Biochemist: The target is a DUF503 domain-containing protein from a Bacillota bacterium.

Target sequence: MYVLSCLVTVCVLGSESLKDKRKVVKSIIERLKAKFNLSVAEIGLQESRCDAEIGCAVVSNDPGFAHNVIEAAVRFIESDCRVEVLKIDRI

Starting nanobody, numbered sequentially: QVQLQESGGGLVQAGGSLRLSCVASGRTFSILRMVWFRQAPGKERKFVAAINRKGIFYAESVKGRFTISRDNAKNTVHLQMNSLKPEDTAVYYCHSFSLRLLESYWGKGTQVTVSS

Folding the sequences together gives this model.
């Protein structure tokens, strides 16, 4: 059994309030859930007006598949024009 | 490895202009996004301007005064800063994310000081 996870730190571009940031982050999380078979949530920086930490995790008996899902999720987040990916941490 | 280097900072009077440059270099380089951030002493780092695949974006505080542009031949992104105000005083950083390496890169920063 392989469990892979990552933390993706993003900046919501042009965000001026916690409400603006949270709306964008919630949208990204819901789209990730709809597109990928993974667990995802906002797990840090909840009080930052611009930045957010998005946690992703996948379980599989195939480590190559698990890596591909995590990579695809990061690419999906990066493709959103409303955010900039600041860093990725493996955990 | 990607390396980012900012230049063009300095001291300028309010109402003046500066042009910042961020030069990207390295073994493998893919500039899909380049973002300018700034950080005043004791403050959180804040978004200024971005250029990416879907367009150009500005923080509300700099719209109409700052212009971001890209010179792909020189692997350089510029930030033209006009009508500078004392509140624009900060260290300006450029940032890029490599999709191939899944890595974030930051420059060392360039100081901009706007005197009244």
């Amino acid at each position: 059994m392989y469990v892979l996870s990552c933390l993706v730190t993003v900046c919501v571009l042009g965000s001026e309030s916690l409400k603006d940031k949270r709306k964008v982050v919630k949208s990204i999380i819901e789209r990730l859930k709809a597109k990928f078979n993974l667990s995802v949530a906002e797990i840090g920086l909840q009080e930052s007006r611009c930045d957010a930490e998005i946690g992703c995790a996948v379980v599989s008996n195939d480590p190559g598949f698990a890596h591909n899902v995590i990579e695809a999720a990061v690419r999906f987040i990066e493709s959103d024009c409303r955010v900039e990916v600041l860093k990725i941490d493996r955990i | 490895q990607v390396q980012l280097q900012e230049s063009g900072g300095g001291l300028v009077q309010a109402g003046g202009s500066l042009r910042l440059s961020c030069v990207a270099s390295g073994r493998t380089f893919s500039i899909l996004r380049m973002v300018w951030f700034r950080q005043a002493p004791g403050k959180e780092r804040k978004f200024v301007a971005a250029i990416n695949r879907k367009g150009i974006f500005y923080a509300e505080s700099v719209k109409g005064r700052f212009t971001i542009s890209r010179d792909n031949a020189k692997n350089t992104v510029h930030l033209q800063m006009n009508s500078l105000k004392p509140e624009d005083t900060a260290v300006y950083y450029c940032h890029s994310f490599s999709l191939r390496l899944l890595e974030s890169y930051w420059g060392k920063g360039t100081q901009v000081t706007v005197s009244s």

Structural biologist: All structures and effects on binding here come from a prediction model, not from laboratory measurement.

Biochemist: The first variant has arginine in place of the binder's Lys54 in CDR2, plus tyrosine in place of His95, leucine in place of Phe97 and phenylalanine in place of Leu102 in CDR3. What do the originals touch?

Structural biologist: On the target, Lys54 meets Cys81, His95 meets Glu84 and Leu86, Phe97 meets Glu78, Val85 and Ile88, and Leu102 meets Ile88. The combination is predicted to be harmful. The binder shifts, Tyr95 loses the histidine's hydrogen bond to Glu84, and Leu97 keeps only Ile88. These losses may outweigh Arg54's new salt bridge to Glu84. The starting design remains the baseline.

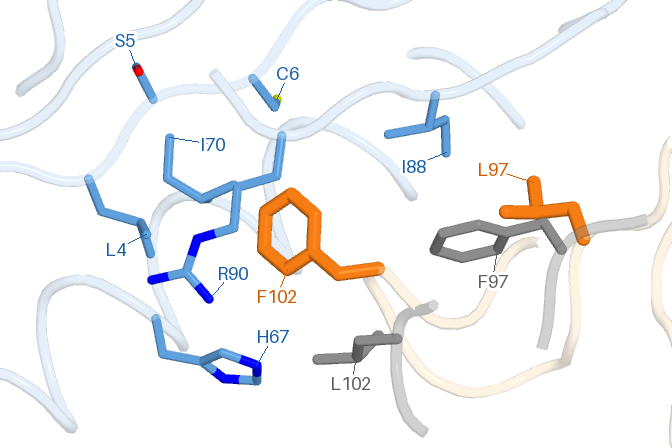
Phenylalanine in place of Leu102 and leucine in place of Phe97 near target Ile88 and Arg90, with old side chains gray (overlaid on the new pose), new ones orange and target residues blue. In every panel, a dashed line is a polar contact in that particular model; a bond that most other predictions lack is treated as absent in the text.

Biochemist: What about asparagine in place of Arg33 in CDR1, with phenylalanine in place of Leu102?

Structural biologist: Arg33 forms salt bridges with target Glu78 and Glu84, while Leu102 touches Ile88. The pair is predicted to be harmless, without earning adoption. Asn33 manages only a hydrogen bond to Glu78, but Phe102 also reaches the target helix at Glu71, Val74 and Arg75, which may compensate.

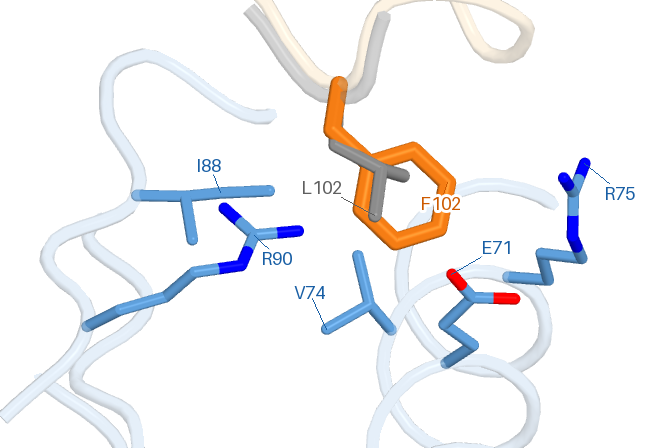
Phenylalanine in place of Leu102, with target Glu71, Val74, Arg75 and Ile88.

Biochemist: And phenylalanine in place of Leu102 with lysine in place of Phe57 in CDR2?

Structural biologist: Leu102 rests on target Ile88, and Phe57 only grazes Cys81. This variant is superior by the score and becomes the baseline. Lys57 lies against target Leu13, presumably using its hydrocarbon stem, and Phe102 spans Glu71, Val74 and Ile88. Either could account for the gain.

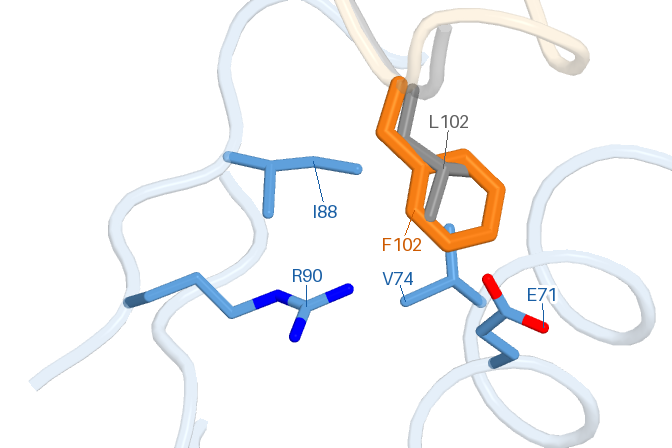
Phenylalanine in place of Leu102, beside target Glu71, Val74 and Ile88.

Biochemist: What does arginine in place of Ser104, in CDR3, do?

Structural biologist: The serine hydrogen-bonds to the backbone of target Leu86, in a strand. The replacement is predicted to be very harmful, and no reliable binding pose emerges. A long side chain may not fit so close to the strand.

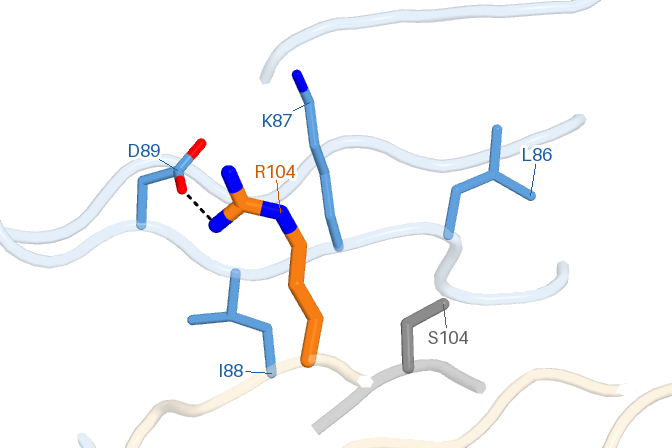
Arginine in place of Ser104, with target Leu86, Lys87 and Ile88.

Biochemist: Suppose we take histidine in place of Ser104 and asparagine in place of Ser96?

Structural biologist: Ser104 has that bond to target Leu86, whereas Ser96, also in CDR3, hardly reaches Glu84. The result is far inferior by the score, with the binder's placement uncertain. Crowding at 104 would again fit, though Asn96 may contribute.

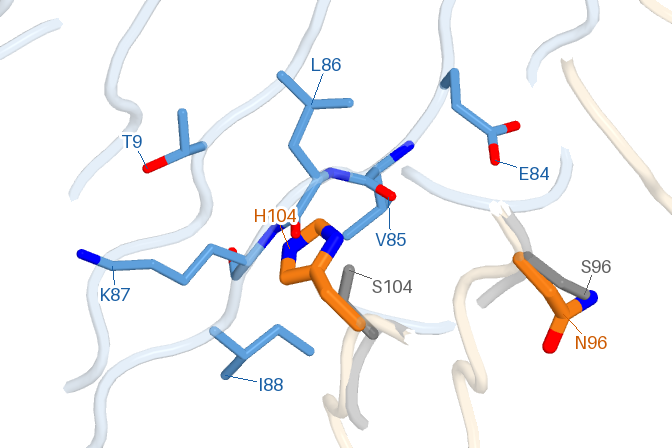
Histidine in place of Ser104 and asparagine in place of Ser96, overlaid on the earlier pose near target Glu84 and Leu86.

Biochemist: Next come proline in place of Arg33, glutamate in place of Val35, leucine in place of Phe102 and leucine in place of Ser104.

Structural biologist: Arg33 pairs with target Glu78 and Glu84, Val35 in CDR1 touches Glu84, Phe102 covers Glu71, Val74 and Ile88, and Ser104 bonds to Leu86. Together these are predicted to be severely harmful, leaving no trustworthy complex. Removing a positive charge and adding a negative one near Glu84 could cause repulsion, but position 104 also grows.

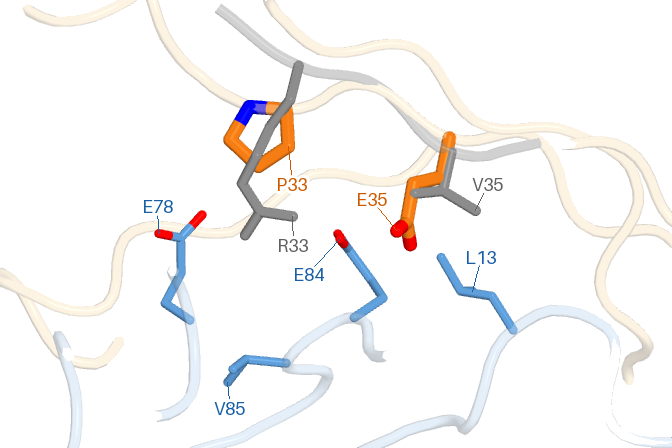
Proline in place of Arg33 and glutamate in place of Val35, overlaid on the earlier pose near target Glu78 and Glu84.

Biochemist: How does arginine in place of Asn52, in CDR2, fare?

Structural biologist: Asn52 has no consistent contact with the target. The replacement is predicted to be helpful and joins the baseline. Arg52 forms a salt bridge with target Glu84, rests against Cys81 and hydrogen-bonds to the backbones of Cys81 and Val83. Its length and several hydrogen-bond donors seem well suited to this junction of loop and strand.

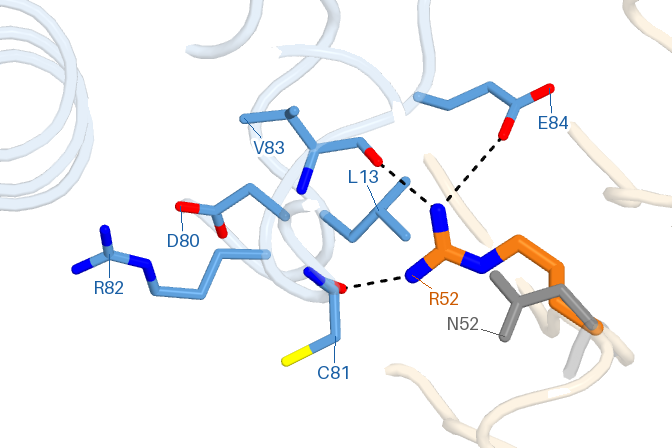
Arginine in place of Asn52, with target Cys81, Val83 and Glu84.

Biochemist: And tyrosine in place of Ser104?

Structural biologist: The serine still bonds to the backbone of target Leu86. By the score, tyrosine is far inferior, and the model cannot place the binder convincingly. Since an uncharged ring fares badly too, bulk looks a likelier problem than charge.

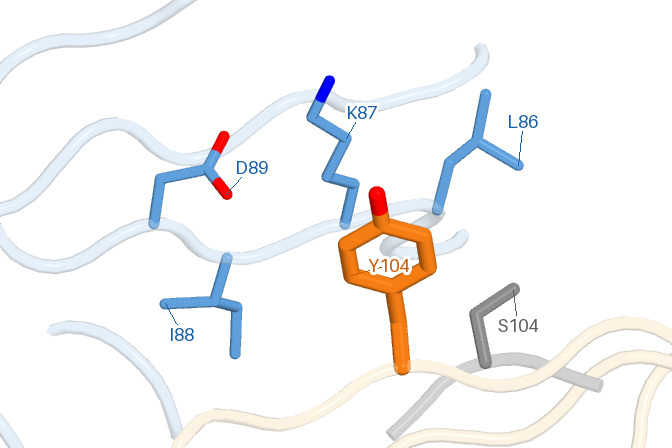
Tyrosine in place of Ser104, near target Leu86, Lys87 and Ile88.

Biochemist: What happens with leucine in place of Arg52 and methionine in place of Phe97?

Structural biologist: Arg52 holds target Cys81, Val83 and Glu84, and Phe97 lies across Glu78, Val85 and Ile88. This pair is predicted to be harmful. Leu52 retains only its contact with Cys81, Met97 trades Glu78 for Leu86, and the binder's Lys54 loses a backbone hydrogen bond to target Ser79. I suspect the missing polar bonds, although neither replacement is isolated.

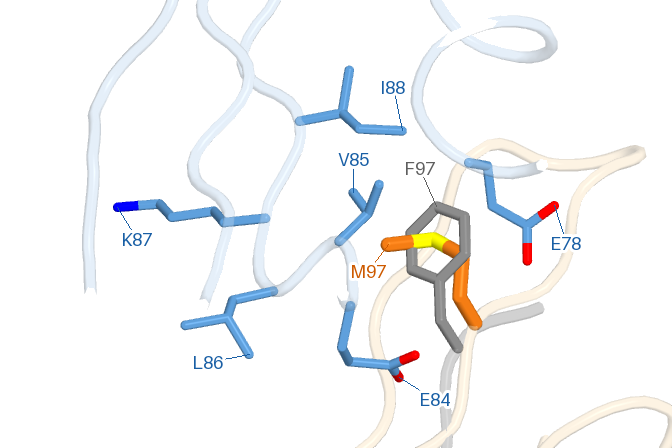
Methionine in place of Phe97, with target Glu78, Val85, Leu86 and Ile88.

Biochemist: Consider phenylalanine in place of Arg33, methionine in place of Ala50, proline in place of Leu99 and leucine in place of Phe102.

Structural biologist: Arg33 pairs with target Glu78, and Ala50 in CDR2 brushes Leu13. In CDR3, Leu99 touches the target's Arg75 and Glu78, and Phe102 its Val74 and Ile88. The variant is far inferior by the score and has no dependable pose. Proline might distort CDR3, or the bulky newcomers might clash, but the causes cannot be separated.

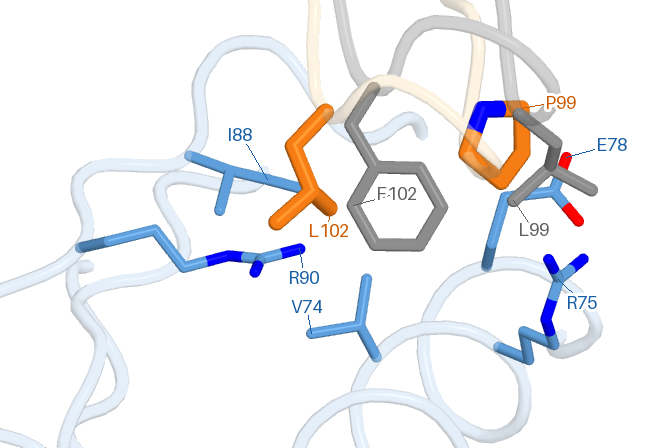
Leucine in place of Phe102 and proline in place of Leu99, overlaid on the earlier pose near target Val74, Arg75, Glu78 and Ile88.

Biochemist: What about isoleucine in place of Val35?

Structural biologist: Val35 sits against target Glu84. Adding that one carbon is predicted to be harmful. Ile35 still touches Glu84, and the binder's His95 gains a backbone bond to target Leu86, but Arg52 loses its bond to Val83 and Lys54 its bond to Ser79. The extra bulk may unsettle the neighboring CDR2 contacts.

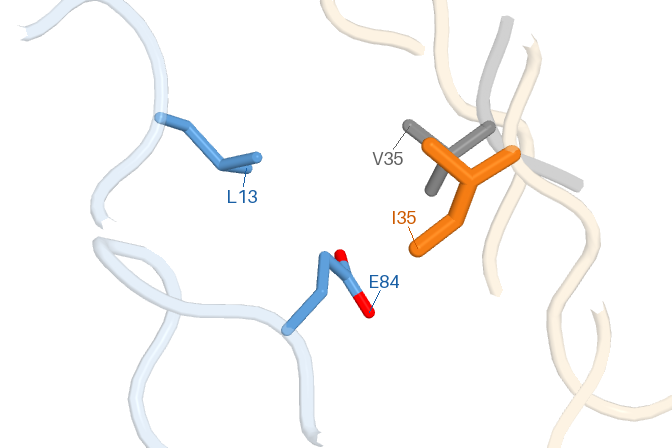
Isoleucine in place of Val35, with target Leu13 and Glu84.

Biochemist: Another variant combines lysine in place of Arg52, phenylalanine in place of Leu99, leucine in place of Phe102 and aspartate in place of Ser104.

Structural biologist: On the target, Arg52 engages Cys81, Val83 and Glu84, Leu99 meets Arg75 and Glu78, Phe102 meets Val74 and Ile88, and Ser104 bonds to Leu86. The score is about level, so the baseline stands. In a shifted pose, Lys52 pairs with Glu78 and Glu84, Phe99 and Leu102 lie along the helix, and Asp104 touches Lys87 and bonds to Ile88's backbone. Keeping 52 positive and 104 fairly small may permit this alternative fit.

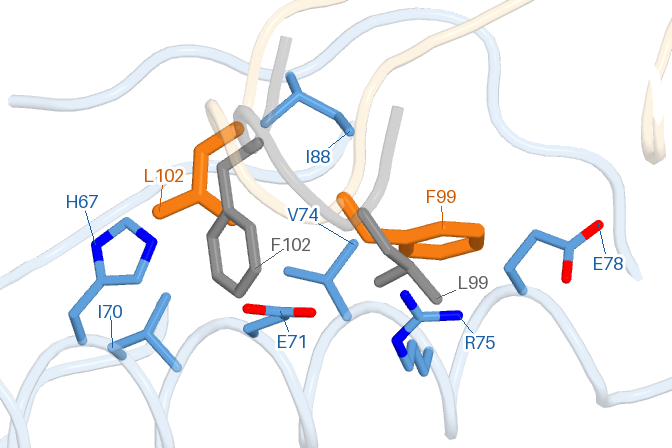
Leucine in place of Phe102 and phenylalanine in place of Leu99 near target His67, Ile70, Val74 and Arg75, with the old binder overlaid on the new pose.

Biochemist: What does leucine in place of Phe102 do alone?

Structural biologist: The ring touches target Val74 and Ile88. Reverting is predicted to be harmless, with no real gain, so Phe102 stays. Leu102 contacts Glu71, Val74 and Arg75, suggesting that either hydrophobic residue serves. That hints that Lys57 drove the earlier paired improvement, though the baseline has since changed.

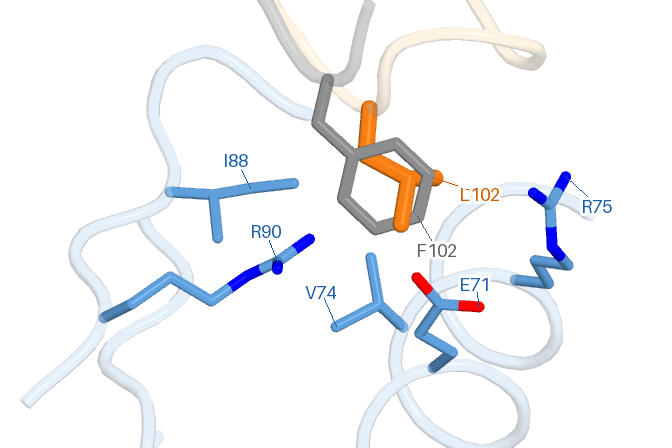
Leucine in place of Phe102, with target Glu71, Val74, Arg75 and Ile88.

Biochemist: And methionine in place of Leu99?

Structural biologist: Leu99 leans on target Arg75 and Glu78. The variant is neither superior nor inferior by the score and is not kept. Met99 preserves both contacts and adds Val74, so it probably covers the helix much as leucine does.

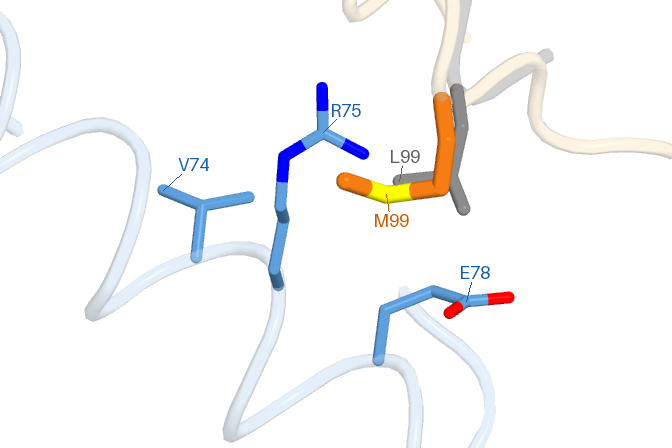
Methionine in place of Leu99, beside target Val74, Arg75 and Glu78.

Biochemist: How about histidine in place of Leu99 with leucine in place of Arg52?

Structural biologist: Leu99 touches target Arg75 and Glu78, while Arg52 bonds to Cys81, Val83 and Glu84. This one is inferior by the score. His99 keeps only Arg75, Leu52 only Cys81, and Lys54 again loses Ser79. Both variants containing Leu52 fall behind, which points to the lost charge and hydrogen bonds, though each has a second replacement.

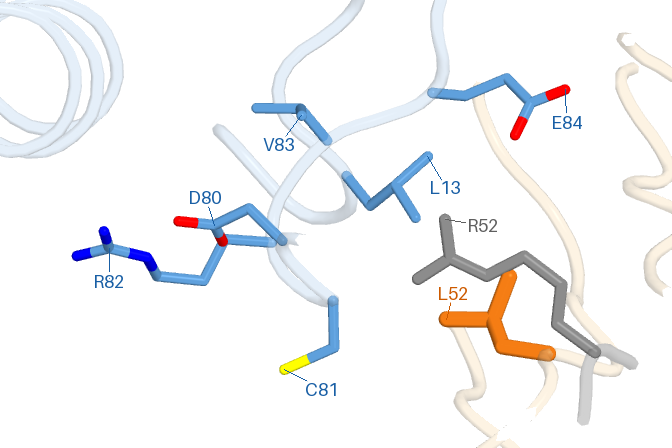
Leucine in place of Arg52, with target Cys81, Val83 and Glu84.

Biochemist: What comes of methionine in place of His95?

Structural biologist: His95 hydrogen-bonds to target Glu84 and touches Leu86. The replacement is predicted to be harmless but is not adopted. The binder takes a different pose, with Met95 against target Lys87, so this says little about the histidine's value in the original arrangement.

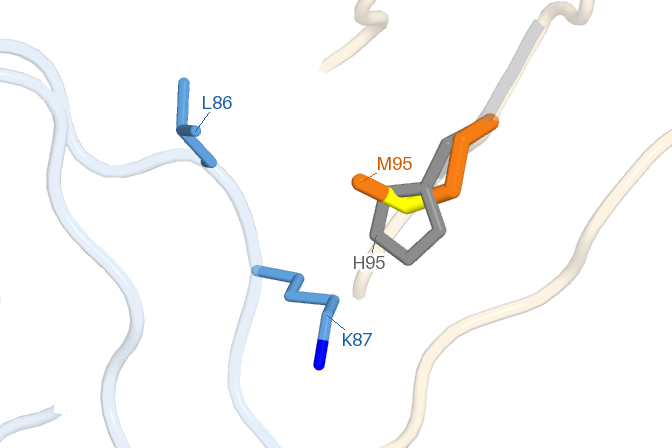
Methionine in place of His95 near target Leu86 and Lys87, with the old binder overlaid on the new pose.

Biochemist: Now take serine in place of Phe29, proline in place of Leu32 and lysine in place of Arg33, all in CDR1, with glycine in place of Ser104.

Structural biologist: Phe29 and Leu32 have no lasting target contacts, Arg33 pairs with target Glu78, and Ser104 bonds to Leu86. The set is predicted to be helpful and becomes the baseline. Ser29 and Pro32 make no steady contact either, Lys33 only skims Glu78, and Gly104 is just within reach of Leu86 and Lys87. Elsewhere, the binder's framework Glu44 gains contacts with target Ser48 and Arg49, and Lys54 settles against Ser79. Glycine may allow a closer fit, but the replaced residues' own contacts do not explain the gain.

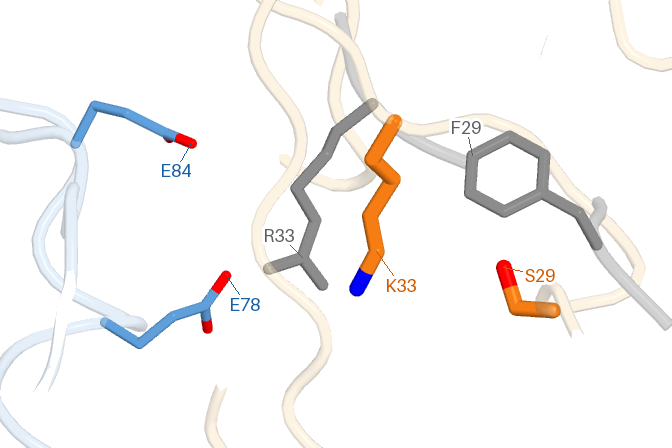
Lysine in place of Arg33 and serine in place of Phe29, with target Glu78 and Glu84.

Biochemist: Which design is best overall?

Structural biologist: That one, far superior to the start by the score and with a confidently predicted interface. It carries Ser29, Pro32, Lys33, Arg52, Lys57, Phe102 and Gly104.

Final sequence: QVQLQESGGGLVQAGGSLRLSCVASGRTSSIPKMVWFRQAPGKERKFVAAIRRKGIKYAESVKGRFTISRDNAKNTVHLQMNSLKPEDTAVYYCHSFSLRLFEGYWGKGTQVTVSS

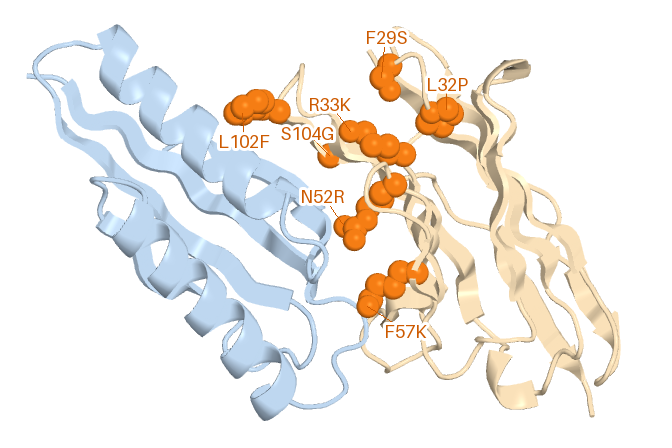
The final complex, with the target pale blue, the binder pale orange and side chains differing from the start as orange spheres.

Biochemist: So what does this target want from a binder?

Structural biologist: The predictions favor a long, positive side chain at binder position 52, with arginine reaching target Glu84 and the nearby backbone. Beside it, Lys54 meets the target's Glu78, Ser79 and Cys81, and Lys57 its Leu13.

They also favor broad cover of the target's strand and helix. The binder's Phe37, His95 and Trp106 surround target Leu86, and Phe97 lies on Val85 and Ile88. Leucine or methionine at 99 and phenylalanine or leucine at 102 suit the helix around Val74 and Arg75. Framework Glu44 and Arg45 add polar contacts with target Ser48, Arg49 and Asp51.

Position 104 does best small, as serine or glycine, and 35 prefers valine to isoleucine. The predictions chiefly discourage bulk at 104 and, less certainly, a hydrophobic residue at 52 or an acidic one facing target Glu84.